# Shaping a minibinder for TsaE

How can a small protein cover a patch of oily side chains while also satisfying the charges and backbone groups around it? That is the problem at this site on TsaE, a tRNA threonylcarbamoyladenosine biosynthesis protein from Candidatus Azambacteria, where a helix lies beside strands and the start of the chain.

Target sequence: MNIIVTKSAEETKIVAKLFAEMLAQEMTAQGAVVVALDGALGAGKTTFAQGFAEGLGVKEKVKSPTFVLMHKHVLKGTSKKSQVKKYKYFYHADCYRLESEKDVSAIGLDEVMQDPENIVLVEWARRIKKAMPKDTIRVKFSYINGQTRKINFN

Starting binder, 88 residues: MSVEELIKKLKKILKELGLSLLAEQIENLKDEKEKKLLQDILDYIAKSKNPSFQEAQKALKERFKKYGIKNPQLERYFKFIVFILVNS

A model of the two together, with the target as the first chain:
Amino acid sequence: MNIIVTKSAEETKIVAKLFAEMLAQEMTAQGAVVVALDGALGAGKTTFAQGFAEGLGVKEKVKSPTFVLMHKHVLKGTSKKSQVKKYKYFYHADCYRLESEKDVSAIGLDEVMQDPENIVLVEWARRIKKAMPKDTIRVKFSYINGQTRKINFN
Amino acid sequence: MSVEELIKKLKKILKELGLSLLAEQIENLKDEKEKKLLQDILDYIAKSKNPSFQEAQKALKERFKKYGIKNPQLERYFKFIVFILVNS
Repeated sequence: MNIIVTKSAEETKIVAKLFAEMLAQEMTAQGAVVVALDGALGAGKTTFAQGFAEGLGVKEKVKSPTFVLMHKHVLKGTSKKSQVKKYKYFYHADCYRLESEKDVSAIGLDEVMQDPENIVLVEWARRIKKAMPKDTIRVKFSYINGQTRKINFN
Repeated sequence: MSVEELIKKLKKILKELGLSLLAEQIENLKDEKEKKLLQDILDYIAKSKNPSFQEAQKALKERFKKYGIKNPQLERYFKFIVFILVNS
């Protein structure tokens, strides 16, 4: 069993928040924590991204960075959550508009994904499949019906 | 506390978080090895007075090895469940 079913956008945000909090507290991260969100348009990826950022303590409103390609958020290492403290930056990338893996270097995403101080969330990662690190955490979204979604942690 | 009491507690926590479908999924786990692994990690948590997530994560990794289950997706799923339980 490796699938979580959610009935609403609100439940998807709760799952995402808890998942981000868990990842920030894992004891074995050697490089950047890279999370890839895969699924059809409207499957819940942006809702998940919002909850995920909230779980990291990001206070800014999070939107998919489709046009600017990548947003950087500073993770304040002060007295918030001590586990998040080892990560300095949260990057949110949207690869929908990228045409090839060659574009990854052009926007610096390859360097961002190698830096152990970063947590990186990548929407539409299948556009750059060969550029993704081998240890990428993959979260797949699919529909069941209405507002019900399946979230598969890979 | 018993494993049954801990499962009941976990389901209550999940319902309070608004994750009732996840509570149902745990109840309907079918694979006997996966059920035994889940029961074993829950027994560990019940016997350990307030384990940290780091301690529970290590114990979970050891149990995946003990039961010979090579399923990274399932391991992440159980890790998520364990995280919710010990951080409640």

All structures and outcomes here come from computational prediction and assessment of the interface, not from measurement. Each mutant is made from the baseline, the best design so far, and compared with it. Residues belong to the binder unless marked as the target's.

## K79R

Problem: What happens when arginine replaces lysine in helix 5?

Solution: The mutant ranks about level, so the baseline stays. Both positive side chains lie against target M22 and form a salt bridge with target E26. Added contact from R79 and Q57 to that glutamate brings no clear benefit.

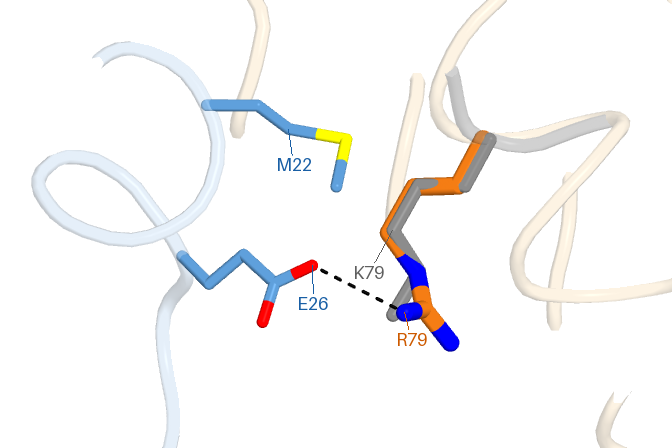
K79R beside target M22 and E26, with the old side chain gray, the new one orange and target residues blue. Only one of the repeated predictions is pictured each time, with dashes for its possible hydrogen bonds; the text goes by what most predictions agree on, which may be fewer bonds.

## Y77Q and F80Y

Problem: How does helix 5 fare with one ring removed and a hydroxyl added to another?

Solution: The pair ranks far lower and is dropped. In the baseline, Y77 covers target M1, N2 and I4, while F80 sits among target I4, V15, L18, F19, M22 and F153. The mutant cannot be placed reliably. Losing a ring or burying a polar hydroxyl could each be responsible.

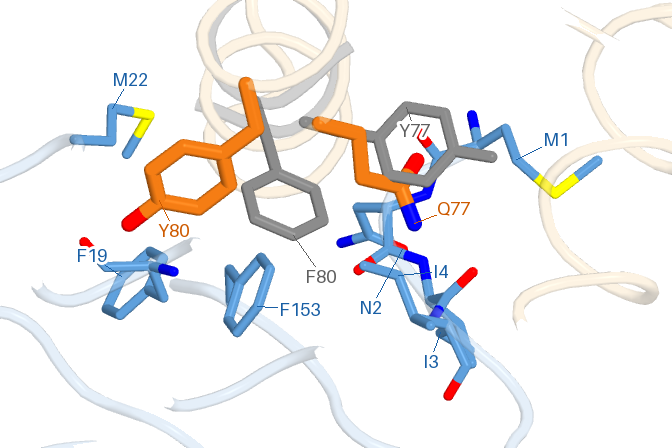
Y77Q and F80Y laid onto the baseline pose, near target M1, I4, F19 and M22.

## L74A and R76M

Problem: What follows from shortening a leucine and removing a charge in helix 5?

Solution: This mutant ranks higher and becomes the baseline. M76 meets the same hydrophobic target residues as arginine did: F19, I137 and F153. A74 gives up leucine's contact with target M1 and only grazes target N2, while Q57 gains a hydrogen bond to target E26. Uncharged methionine plausibly suits its oily surroundings better, but neither mutation is tested alone.

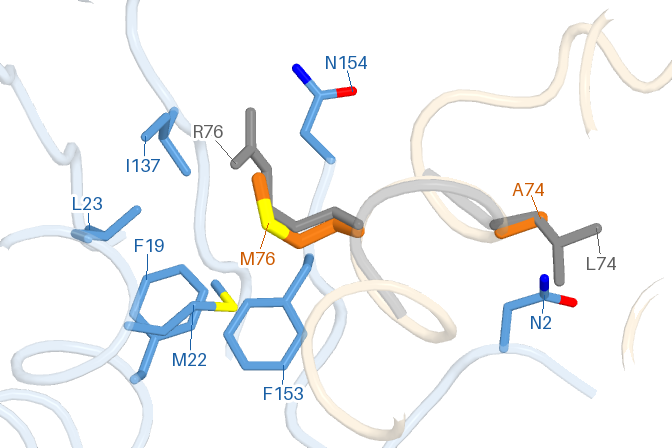
L74A and R76M with target N2, F19, I137 and F153.

## L22F and Q25L

Problem: Does the rank change when helix 2 gains a ring and loses an amide?

Solution: It falls far lower, and neither mutation is kept. F22 rests against target I4, which leucine only brushed, but L25 cannot make glutamine's hydrogen bond to the target I3 backbone and leaves target M1. Y77 also loses target N2, although M76 reaches it. The missing hydrogen bond is a likely contributor.

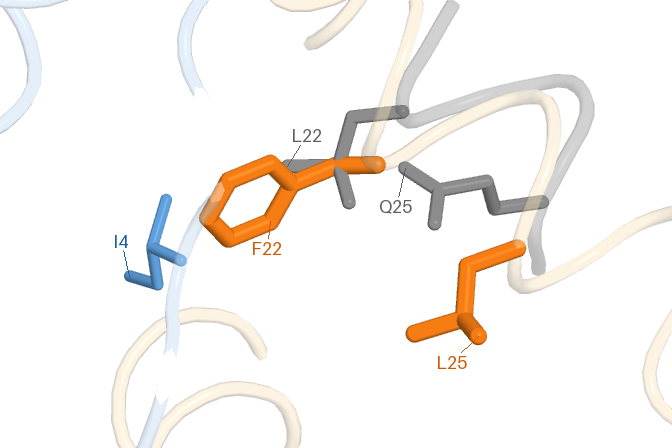
L22F and Q25L near target I4, with the old binder laid onto the new pose.

## Q25L and F78I

Problem: What if Q25L instead accompanies a change to isoleucine in helix 5?

Solution: The mutant ranks far lower and is discarded. It has no dependable pose from which to read contacts. In the baseline, Q25 bonds to the target backbone, whereas F78 makes no consistent contact with the target. Suspicion again falls on Q25L, though F78I might disturb the binder's own fold.

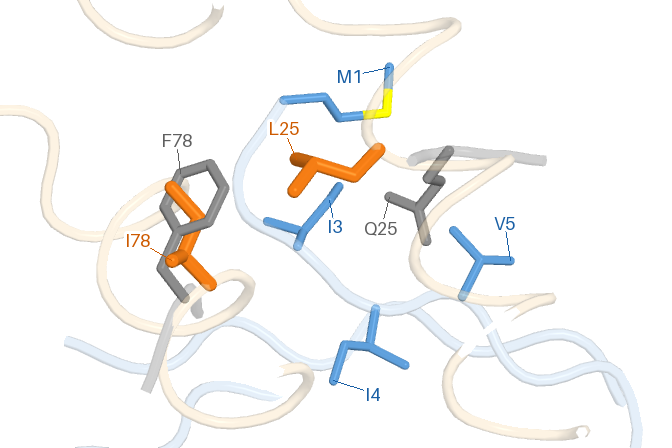
Q25L and F78I laid onto the baseline pose, with target M1, I3, I4 and V5.

## L21A

Problem: What does trimming this helix 2 leucine to alanine do?

Solution: The rank is essentially unchanged, and leucine stays. A21 keeps contact with target K7 but loses target V5. Neighbours may compensate, since Q25 now touches that valine and E24 forms a salt bridge with target K7.

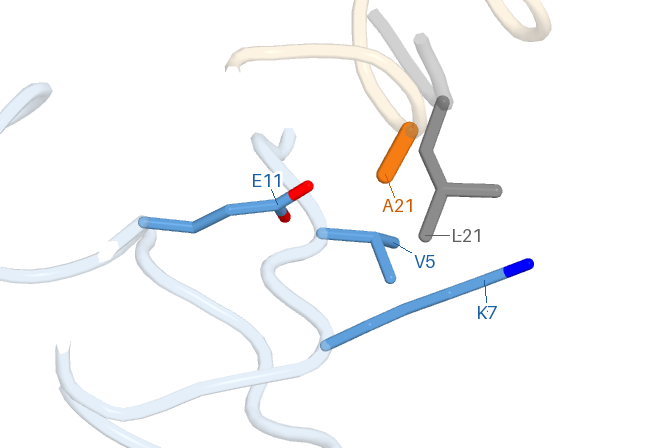
L21A beside target V5, K7 and E11.

## L22F

Problem: How does phenylalanine at position 22 fare alone?

Solution: It ranks lower and is not kept. The ring makes fuller contact with target I4, but F80 loses target M22 and I84 loses target L18, suggesting that the bulk unsettles helix 5. The drop is larger when Q25L is included, which implies that losing Q25 carries its own cost.

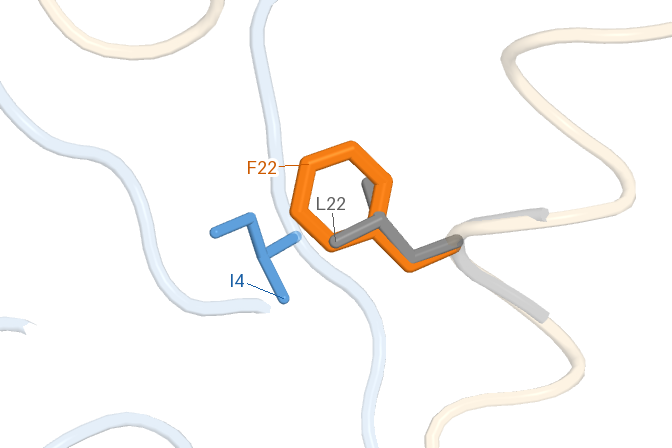
L22F beside target I4.

## L21F

Problem: What about phenylalanine one position earlier in helix 2?

Solution: The mutant ranks lower, leaving the baseline in place. Where leucine touched target V5 and K7, the ring meets target I4, T6, E11 and V15. Meanwhile Q25 loses its backbone hydrogen bond and Y77 parts from target N2. The ring seems to gain its contacts at the expense of more useful ones.

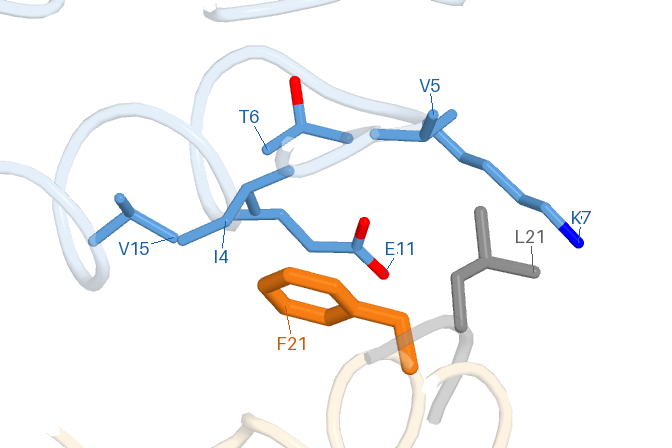
L21F among target I4, V5, T6, K7, E11 and V15.

## I7R

Problem: Does replacing an oily helix 1 residue with a charged one matter?

Solution: Yes, it ranks higher, and I7R joins the baseline. Neither side chain consistently touches the target, so contacts do not explain the gain.

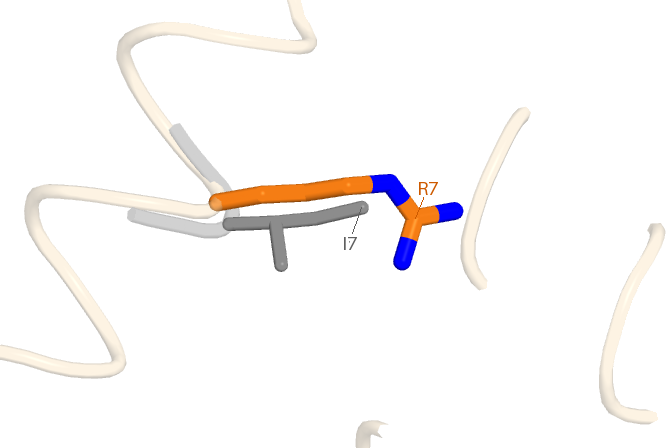
I7R, with no target residue close enough to be drawn.

## Q73G

Problem: What happens when this helix 5 side chain is removed?

Solution: The mutant ranks higher and is carried forward. Both glutamine and glycine only skim target N2, F153 and N154. Elsewhere, Q25 and L29 gain contact with target M1, and E34 switches its hydrogen bond from target N2 to the target M1 backbone. Glycine usually destabilizes helices, but here it may make room for the start of the target chain.

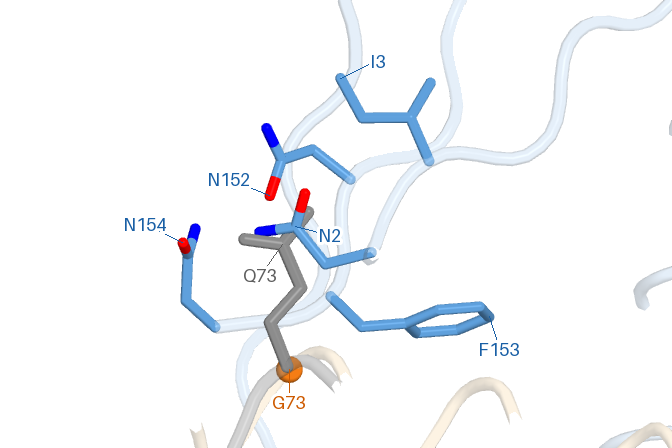
Q73G near target N2, N152, F153 and N154.

## Q25F and F80I

Problem: How does adding a ring to helix 2 while taking one from helix 5 turn out?

Solution: The result ranks far lower and is set aside. F25 loses both target M1 and the bond to the target I3 backbone. I80 retains only target M22 from phenylalanine's broad hydrophobic patch, and L29 and E34 leave target M1. New polar links, S20 to target E11 and E24 to target K7, apparently cannot compensate. Each mutation's share is unresolved.

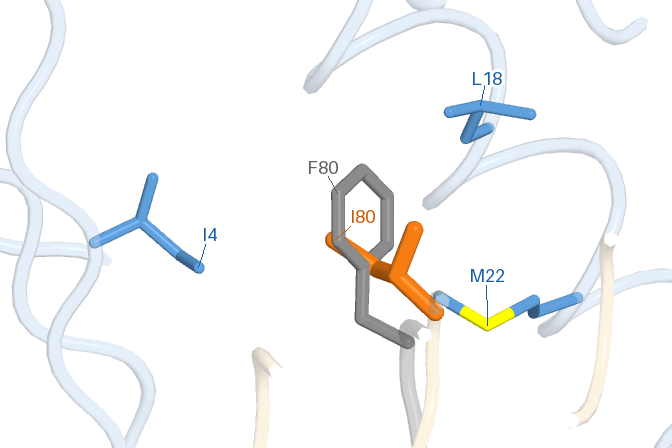
F80I with target I4, L18 and M22, the old binder laid onto the new pose.

## Q54R and P72I

Problem: What comes of arginine in helix 4 together with isoleucine for proline in helix 5?

Solution: The pair roughly ties with the baseline, which stands. R54 stays against target M27 but lacks glutamine's hydrogen bond to the target Q25 backbone, and F53 loses target E26. I72 meets target N154 more fully than proline did. These changes may cancel or simply matter little.

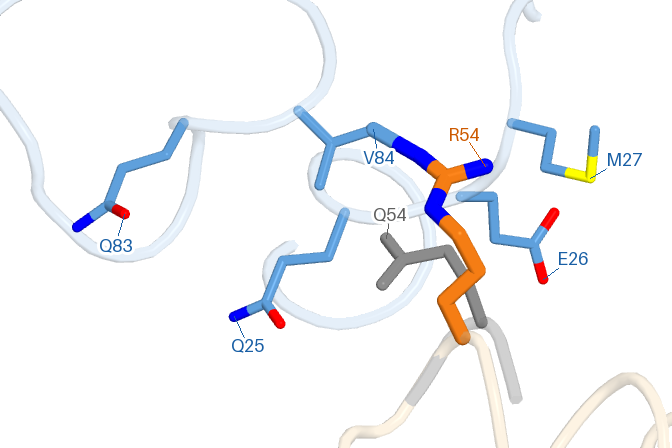
Q54R near target Q25, E26 and M27.

## K79M

Problem: What is the effect of an uncharged side chain at this helix 5 position?

Solution: The rank holds about steady, and lysine is retained. Methionine keeps contact with target M22 but loses the salt bridge to target E26, against which F53 and Q57 also stop packing. Together with K79R, this suggests that the charge is dispensable.

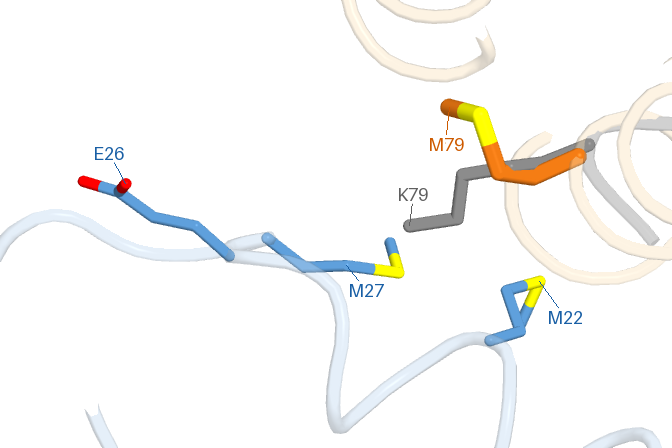
K79M beside target M22, E26 and M27.

## Q54S and N71Q

Problem: What if a helix 4 side chain shrinks while a loop side chain lengthens?

Solution: There is no clear change in rank, so neither is adopted. S54 no longer reaches target Q25 or M27. Q71 hydrogen-bonds to the target M1 backbone and to target N2, which asparagine only grazed, and the P72 backbone also bonds to target N2. Gains at one edge may offset losses at the other.

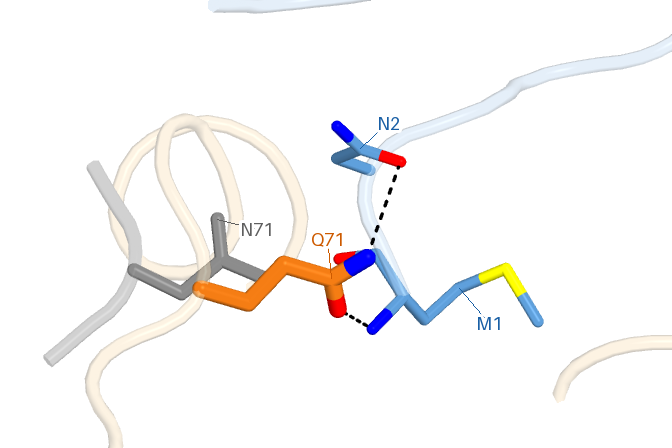
N71Q beside target M1 and N2.

## G73N

Problem: How does asparagine compare with glycine in helix 5?

Solution: It ranks lower, so glycine stays. N73 settles against target N154, but E34 loses packing with target M1, as does Q57 with target E26. Both amides tried here rank below glycine, which suggests that free space is worth more than a local contact.

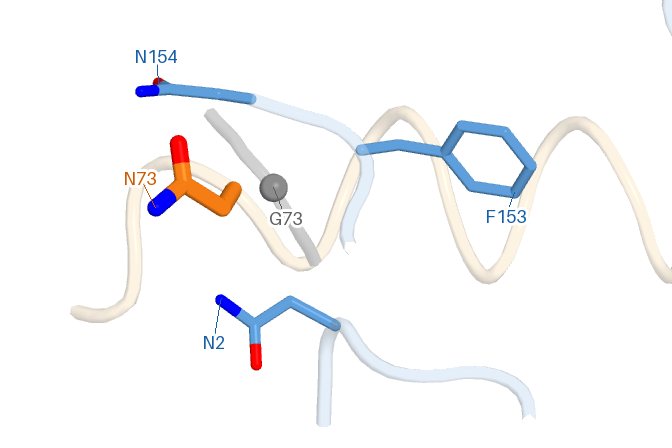
G73N near target N2, F153 and N154.

## I7R, Q73G, L74A and R76M together

The best design carries these four mutations. It ranks far higher than the start, and its interface is predicted with confidence.

Final sequence: MSVEELRKKLKKILKELGLSLLAEQIENLKDEKEKKLLQDILDYIAKSKNPSFQEAQKALKERFKKYGIKNPGAEMYFKFIVFILVNS

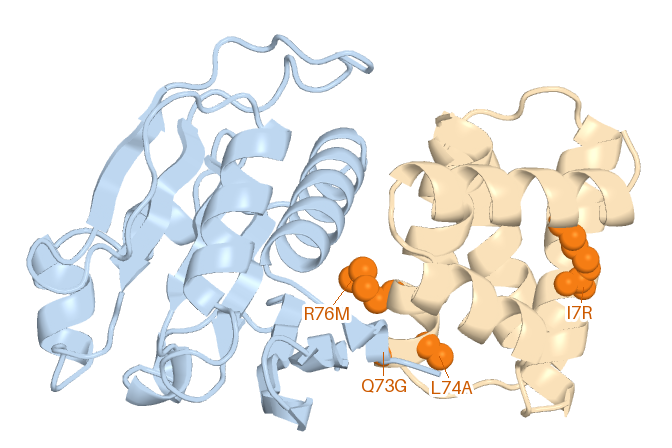
The final complex, with the target pale blue, the binder pale orange and side chains that differ from the start as orange spheres.

## What this target wants

The predictions favor a hydrophobic centre supplied by helix 5. F80 lies between the target's helix and strands, Y77 covers its first residues, and M76 meets target F19, I137 and F153. Aromatic rings at 77 and 80 and an uncharged chain at 76 appear preferred, although that evidence comes from paired mutations. L19, F53, F83 and I84 extend the contact surface but are untested.

Around this centre, the predictions favor glutamine at 25 for its hydrogen bond to the target I3 backbone, and glycine at 73, with L29 and E34 meeting target M1. Arginine at 7 helps for reasons the contacts do not reveal. Position 79 accepts long side chains with or without charge, and position 54 seems tolerant.

The changes to avoid are phenylalanine at 21 or 22, an amide at 73, and combinations that make position 25 hydrophobic or replace F80. At this site, a new local contact can cost more than it adds when the rest of the interface has to shift.